Researcher: The surface this nanobody covers is a pocket lined with aromatic and aliphatic side chains, with charged residues around its rim. The target is a peptidylprolyl isomerase.

Target sequence: MGVDLETISPGDGRTFPKKGQTCVVHYTGMLQNGRKFDSSRDRNKPFKFKIGRQEVIKGWEEGVAQMSLGQRAKLTCSPDVAYGATGHPGVIPPNATLIFDVELIRIE

Starting nanobody: QVQLQESGGGLVQPGGSLRLSCAASGFTLSDYWMSWVRQAPGEGREWVSDINQDGSMTFYADSVKGRFTIARDNVKNTLYLLMDSLKSDDTAVYYCARLKSILSLPTDKHYHWGQGTQVTVSS

Structure prediction before any mutation:
Amino acid sequence: MGVDLETISPGDGRTFPKKGQTCVVHYTGMLQNGRKFDSSRDRNKPFKFKIGRQEVIKGWEEGVAQMSLGQRAKLTCSPDVAYGATGHPGVIPPNATLIFDVELIRIE
Amino acid sequence: QVQLQESGGGLVQPGGSLRLSCAASGFTLSDYWMSWVRQAPGEGREWVSDINQDGSMTFYADSVKGRFTIARDNVKNTLYLLMDSLKSDDTAVYYCARLKSILSLPTDKHYHWGQGTQVTVSS
């Protein structure tokens, strides 16, 4: 349940996002069967969001907060921290566990 | 000011076609996940179609798949919905809607809604 974080490449181990800061990331989002539903890497444009502002699903709020600058990690988000029973019509099925490959490039 | 202005709706006979446009201002369309959502009289909102930031991925409700095409022109800052083989069930107000990303929950507080354009399909 919740979000599980597994390091792919370590970050600096000391600089973590704080509430209200802008996180700049690259990510690939996949269903549990490996099917990609989105990727900032495919667009060659990092994604920005303000952490602690509910701009993204709860699994990202909790997971990215645990990442240090430069870290690349696999986030596994259970439905209760993703899209729940509702899903995102046509894109994310109800009750889906999601896998994200996320790299924290910059904190602004 | 973020604004979305739909146009191109109207009255059409069953089997006909329409092209809806959504002119975006106050933001760069290519930074956002965009949707078409419709609402028939007395009903809740029904998701119709999504398109990602660069248009490389598109998604459709089963009820419109094969008949509707979502497209974006990021140079003109405009979203489109091409509707073919229209049926009476397609009668609704059609809204374009902006979402920061697929990573946002698809709720009213995360969407910025356009004003809507009426599509009426009747014989």
């Amino acid at each position: 349940m919740g979000v599980d974080l597994e390091t792919i490449s370590p970050g600096d181990g000391r600089t973590f996002p704080k509430k209200g800061q802008t996180c700049v990331v690259h990510y690939t989002g996949m269903l549990q069967n490996g099917r990609k539903f989105d990727s900032s890497r495919d667009r060659n444009k990092p994604f920005k969001f303000k952490i602690g502002r509910q701009e993204v699903i709860k699994g990202w709020e909790e997971g990215v907060a645990q990442m240090s600058l430069g870290q690349r990690a696999k986030l596994t988000c259970s439905p209760d921290v993703a899209y729940g029973a509702t899903g995102h019509p046509g894109v994310i099925p109800p009750n889906a566990t999601l896998i994200f490959d996320v790299e924290l490039i910059r904190i602004e | 000011q973020v604004q979305l202005q739909e146009s191109g709706g109207g009255l059409v006979q069953p089997g006909g076609s329409l092209r809806l446009s959504c002119a975006a201002s106050g933001f760069t369309l290519s930074d956002y996940w965009m949707s078409w959502v419709r609402q028939a009289p007395g009903e809740g909102r029904e998701w119709v179609s999504d398109i990602n930031q660069d248009g490389s991925m598109t998604f459709y409700a089963d009820s419109v798949k094969g008949r509707f095409t979502i497209a974006r022109d990021n140079v003109k800052n405009t979203l489109y919905l091409l509707m073919d083989s229209l049926k009476s069930d397609d009668t609704a107000v059609y809204y374009c809607a902006r979402l920061k990303s697929i990573l946002s929950l698809p709720t009213d507080k995360h969407y910025h809604w356009g004003q809507g354009t009426q599509v009426t399909v009747s014989s």

With each chain numbered sequentially, without an antibody scheme, how do they meet?

Modeller: Every structure and binding outcome here is computed rather than measured. The binder's CDR3 loop enters the pocket, setting L103 against target Y27, F47, V56, W60 and F100, and I102 against target F37, D38, H88 and V91. CDR1 and CDR2 reach the target's K45 and R43. Each variant swaps residues in the best binder so far, the parent, and replaces it only if predicted to do better.

Researcher: Does I102→F help, hurt or make no difference?

Modeller: It is predicted to hurt badly. Isoleucine fits against four target residues and makes a backbone hydrogen bond to target Y83. Phenylalanine keeps only target D38, and binder D50 loses its hydrogen bond to target H88. The ring is probably too bulky for this spot.

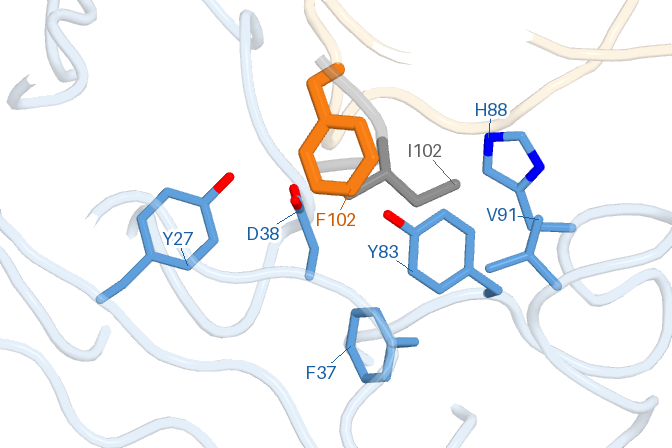
I102→F near target F37, D38, Y83, H88 and V91, with the old side chain gray, the new one orange and target residues blue. Dashes in these pictures mark polar contacts in a single prediction; the text follows the consensus of the predictions, so the two can differ.

Researcher: How would binding shift with D50→Y, in CDR2?

Modeller: It would likely weaken. Tyrosine still hydrogen-bonds to target H88 and also reaches V91, but binder K100, L105 and H110 lose their respective contacts with target F49, I57 and Q54. Accommodating the ring may disturb how CDR3 sits.

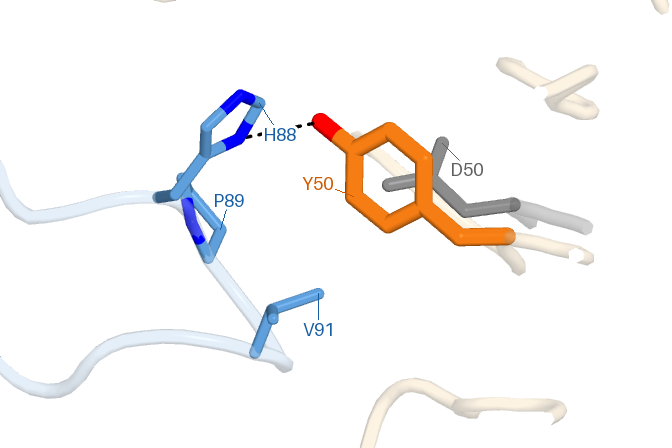
D50→Y beside target H88, P89 and V91.

Researcher: Would you expect K100→Y with S104→N to destabilise the complex?

Modeller: Yes, it is likely destabilised severely. In CDR3, lysine lies along target F47, F49 and E55, whereas tyrosine finds no lasting partner. Asparagine retains serine's hydrogen bond to the target's E55 backbone. That points toward the missing lysine, although the pair does not separate the two effects.

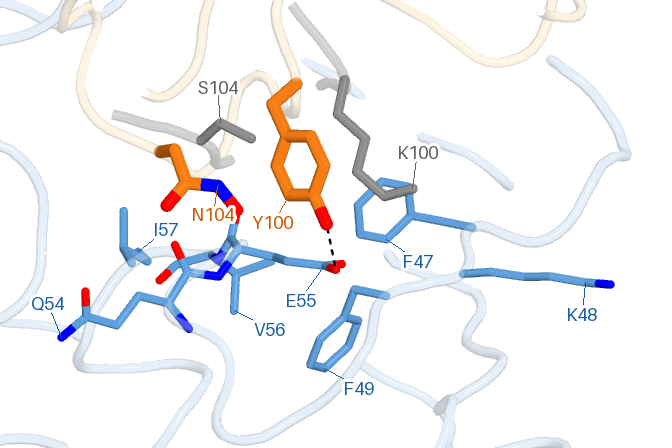
K100→Y and S104→N with target F47, F49, Q54 and E55.

Researcher: Is the variant with D31→L and L103→Y a stronger binder?

Modeller: No, it is predicted to be far weaker. No reliable bound arrangement emerges, so its contacts are unknown. Leucine cannot reproduce binder D31's salt bridge to target K45, and tyrosine would bring bulk and a hydroxyl into the greasy pocket. Either could be responsible.

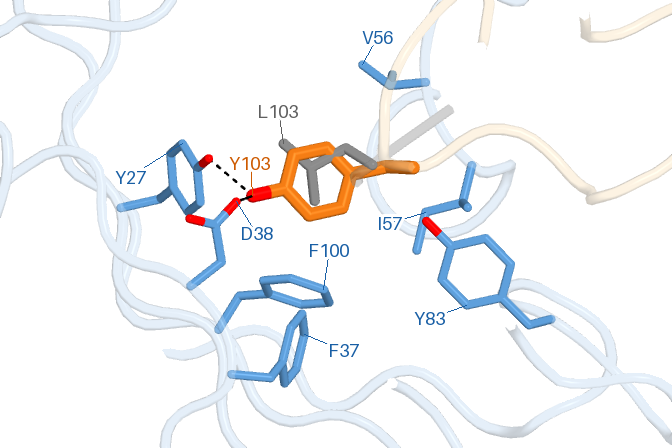
L103→Y among target Y27, V56, I57, Y83 and F100.

Researcher: In which direction does D31→Q push binding?

Modeller: Downward, in the prediction. The CDR1 aspartate pairs with target K45, while neutral glutamine only grazes it. Binder K100 gains a salt bridge to target E55 but leaves F49. The negative charge facing the target's lysine seems worth keeping.

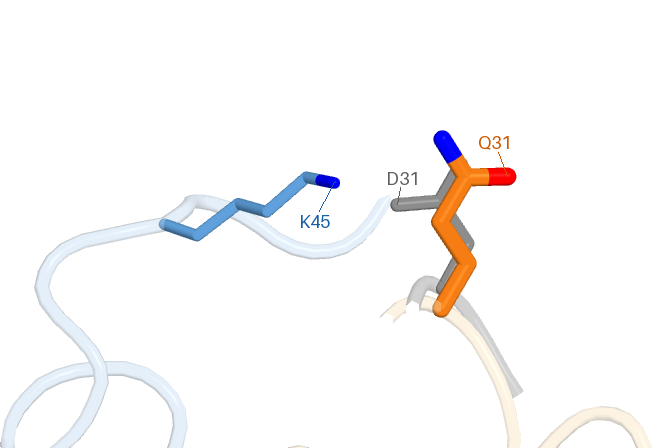
D31→Q opposite target K45.

Researcher: Does binding get worse or better with D31→F and L105→S?

Modeller: Much worse, most likely, and the binder cannot be placed with confidence. Phenylalanine has no charge to offer target K45. Serine is too small and polar to copy the way the CDR3 leucine covers target I57 and Y83. Both losses plausibly contribute.

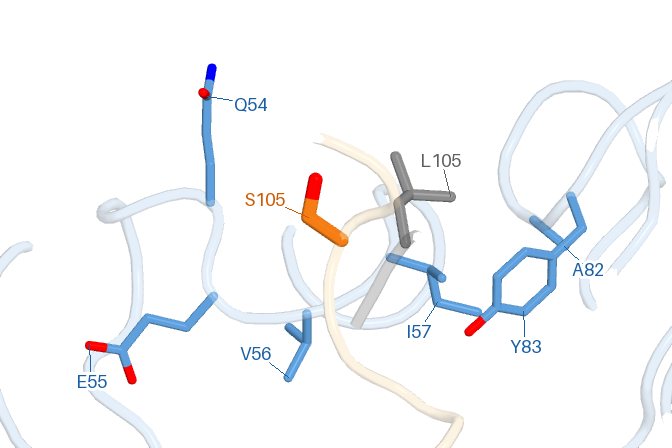
L105→S near target I57, A82 and Y83.

Researcher: How do you rate M57→L with I102→L: helpful, harmful or neutral?

Modeller: Very harmful, as modelled. The CDR2 methionine rests on target F37, which the shorter leucine hardly reaches. Binder L102 keeps most of isoleucine's contacts but drops target D38, and binder L105 comes away from target I57 and Y83. Even conservative swaps can apparently loosen the fit, though neither can be blamed alone.

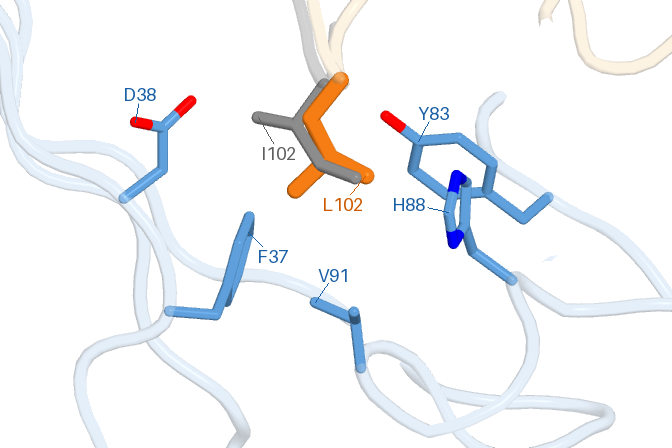
I102→L with target F37, D38, Y83, H88 and V91.

Researcher: What happens to binding if CDR3 takes on S101→H?

Modeller: It probably weakens. Histidine retains serine's contact with target F47, adds V56 and hydrogen-bonds to the E55 backbone. However, binder K100 loses target F49, and binder L105 loses target I57. The local gains may come at the expense of neighbouring packing.

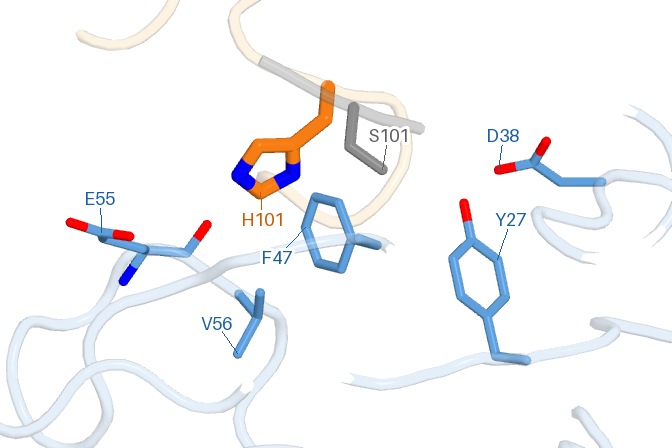
S101→H beside target F47, E55 and V56.

Researcher: Should W33→Y, in CDR1, destabilise the complex?

Modeller: No, the complex is likely stabilised, and this variant becomes the parent. Tryptophan only brushes target F37, D38, H88 and V91, and tyrosine brushes just the last two. These contacts do not explain the gain, though a smaller ring might sit more easily at the edge of the site.

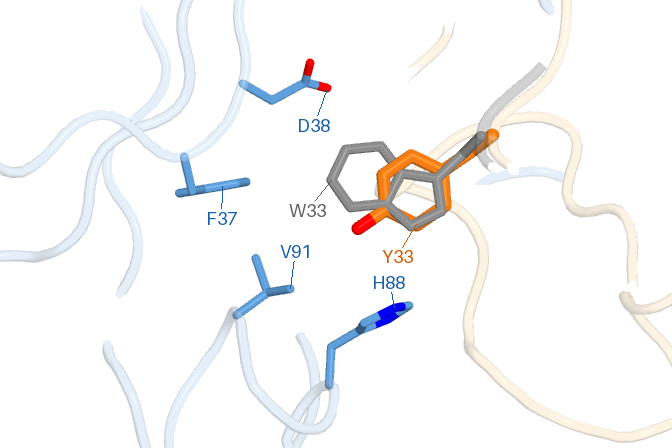
W33→Y near target F37, D38, H88 and V91.

Researcher: Do K100→Y and P106→N make that parent a stronger binder?

Modeller: No, a much weaker one is expected, with no trustworthy placement. In the parent, the lysine lies against target F47, F49 and E55, and the proline against target Y83 and H88. Proline also restrains the backbone, so the pair may cost CDR3 both packing and shape.

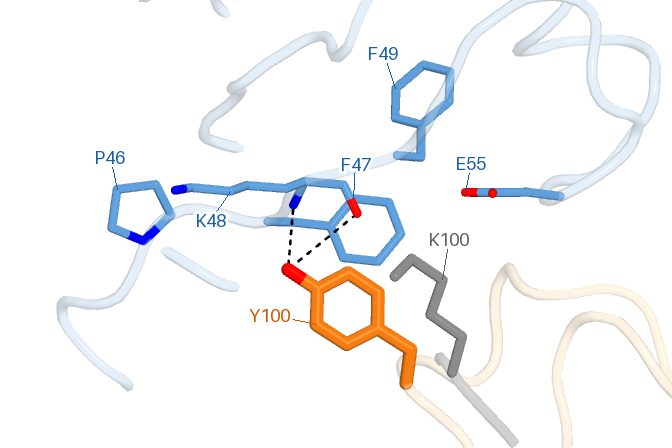
K100→Y with target F47, K48, F49 and E55.

Researcher: Which way does K100→W alone move binding?

Modeller: Sharply downward, by prediction. Of lysine's partners, tryptophan keeps only target F47. Further along the loop, binder S104, L105 and P106 lose contacts with target E55, Y83 and H88 respectively. A slender chain with a positive tip seems to suit this aromatic and acidic patch better than a ring does.

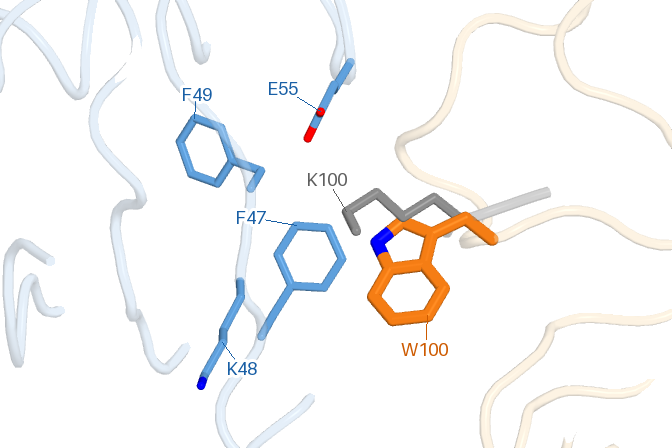
K100→W beside target F47, K48, F49 and E55.

Researcher: Is binding worse or better with I102→M and L103→F?

Modeller: Far worse, most likely. The binder's position becomes too uncertain to read contacts from. Both branched residues at the pocket change at once, one growing longer and the other aromatic, so overfilling is a reasonable guess.

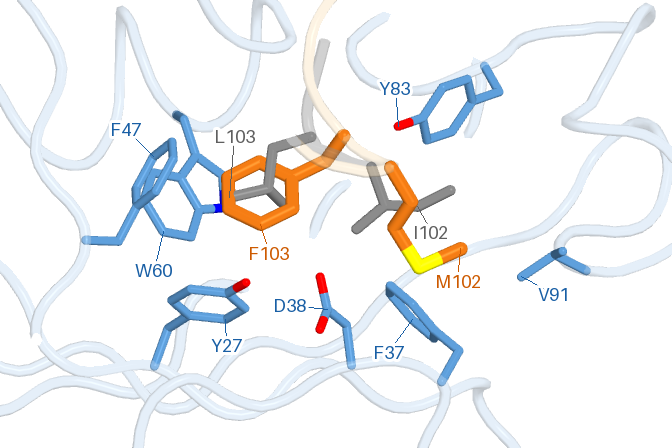
I102→M and L103→F among target Y27, F37, F47, W60 and Y83.

Researcher: Rate Q53→E with I102→L: does it help, hurt or neither?

Modeller: It is predicted to help, and both swaps pass into the parent. In CDR2, glutamine leans on target R43; glutamate keeps that contact and adds a salt bridge, despite lying near the target's negative D38. Leucine preserves all of isoleucine's contacts this time. Binder K100 gains a salt bridge to target E55 and gives up F47.

The new charge pairs are a plausible cause, but neither swap is isolated. Since I102→L also appears in the poor variant with M57→L, leucine looks acceptable here without being a demonstrated gain.

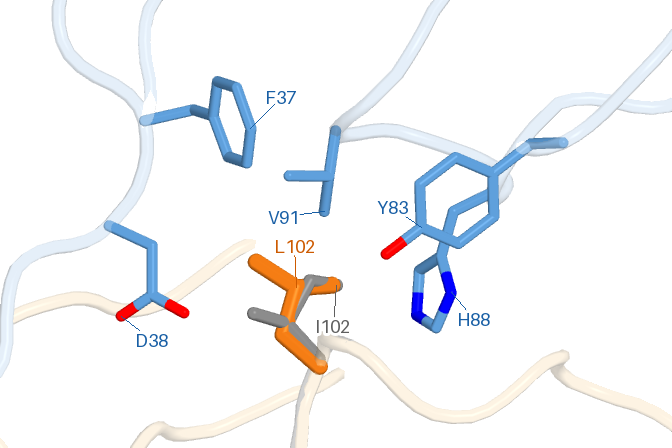
I102→L amid target F37, D38, Y83, H88 and V91.

Researcher: How would binding shift with L103→F and P106→G?

Modeller: It would likely weaken greatly, leaving no dependable model of the complex. Phenylalanine may crowd the pocket where leucine meets target W60. Glycine removes the ring that rests on target Y83 and H88 and could make CDR3 floppier. Their shares of the damage are unknown.

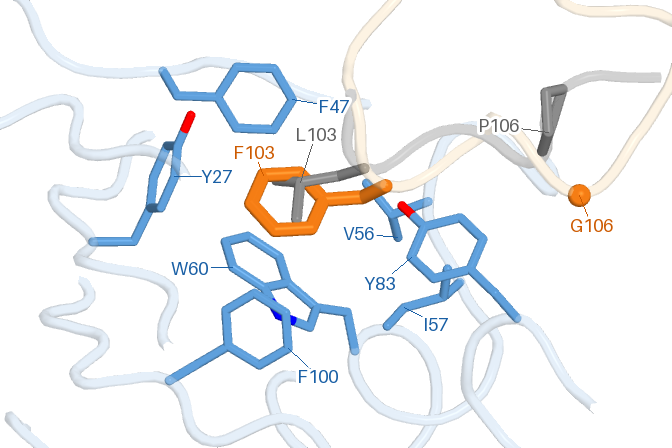
L103→F and P106→G with target Y27, V56, W60, Y83 and F100.

Researcher: Would you expect S30→R with L102→H to destabilise the complex?

Modeller: Yes, probably by a wide margin, and no convincing binding mode remains. The CDR1 serine just skims target K45, so arginine could bring two positive charges together. Histidine would put a polar ring where leucine meets target F37 and V91. Both explanations are inferred from the parent.

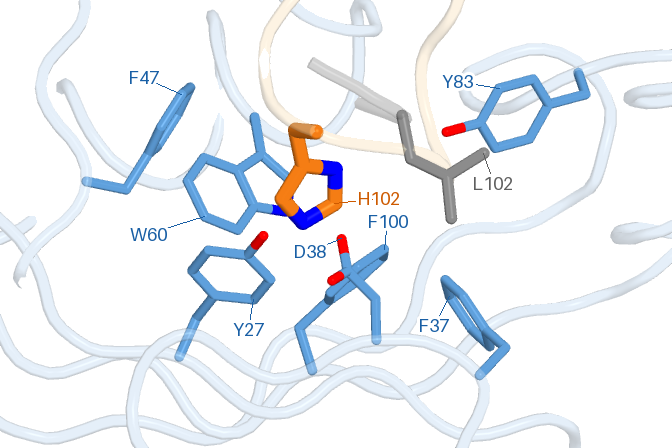
L102→H, with the variant laid onto the parent's pose, near target Y27, F37, D38 and Y83.

Researcher: Does the variant with D54→E and S104→N bind more strongly?

Modeller: No, its predicted binding is far weaker. Like the CDR2 aspartate, glutamate touches target R43, but it also approaches the negative D42. Asparagine keeps the hydrogen bond to the target's E55 backbone, yet binder K100 loses packing against target F49 and E55, and binder L103 against target V56. Charge repulsion, a displaced CDR3 or both could be at work.

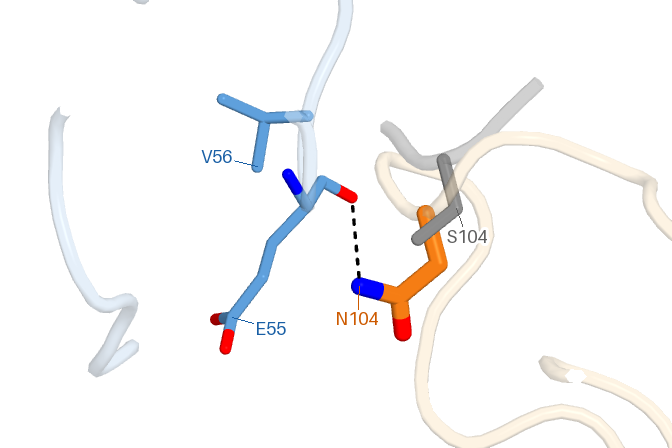
S104→N beside target E55 and V56.

Researcher: Which design comes out best overall?

Modeller: The one carrying W33→Y, Q53→E and I102→L. It is predicted to bind better than the starting nanobody, with moderate confidence in its interface.

Final nanobody: QVQLQESGGGLVQPGGSLRLSCAASGFTLSDYYMSWVRQAPGEGREWVSDINEDGSMTFYADSVKGRFTIARDNVKNTLYLLMDSLKSDDTAVYYCARLKSLLSLPTDKHYHWGQGTQVTVSS

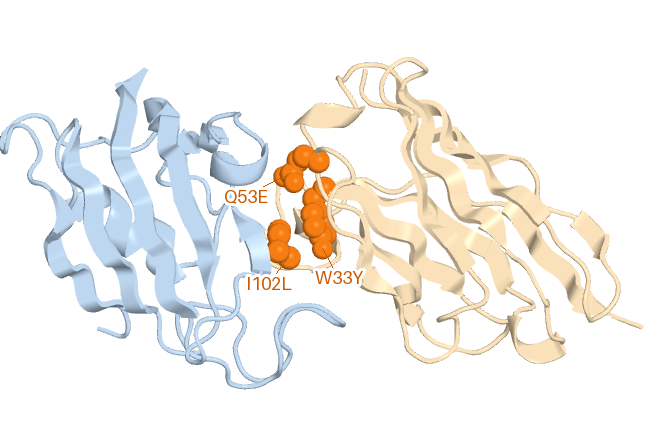
The whole final complex, with the target pale blue, the binder pale orange and the side chains changed by W33→Y, Q53→E and I102→L as orange spheres.

Researcher: What does this target want from a binder?

Modeller: The predictions favor a CDR3 with branched aliphatic side chains at the pocket. That means isoleucine or leucine at 102, and leucine at 103, whose backbone also hydrogen-bonds to that of target I57. Binder L105 and P106 cover target I57, Y83 and H88, small serines remain at 101 and 104, and a flexible lysine at 100 meets target F49 and E55.

Around the rim, they favor acids facing the target's bases, with binder D31 opposite K45 and binder E53 opposite R43. They also prefer tyrosine to tryptophan at binder position 33, and aspartate to tyrosine at 50, facing target H88.

They argue against aromatic rings at binder positions 100 to 103, removing the charge at 31, and extending an acid toward target D42. The evidence for binder positions 53, 54 and 103 to 106 comes only from paired swaps, so it is less certain. Added contacts seem a poor trade when they loosen the CDR3 packing already in place.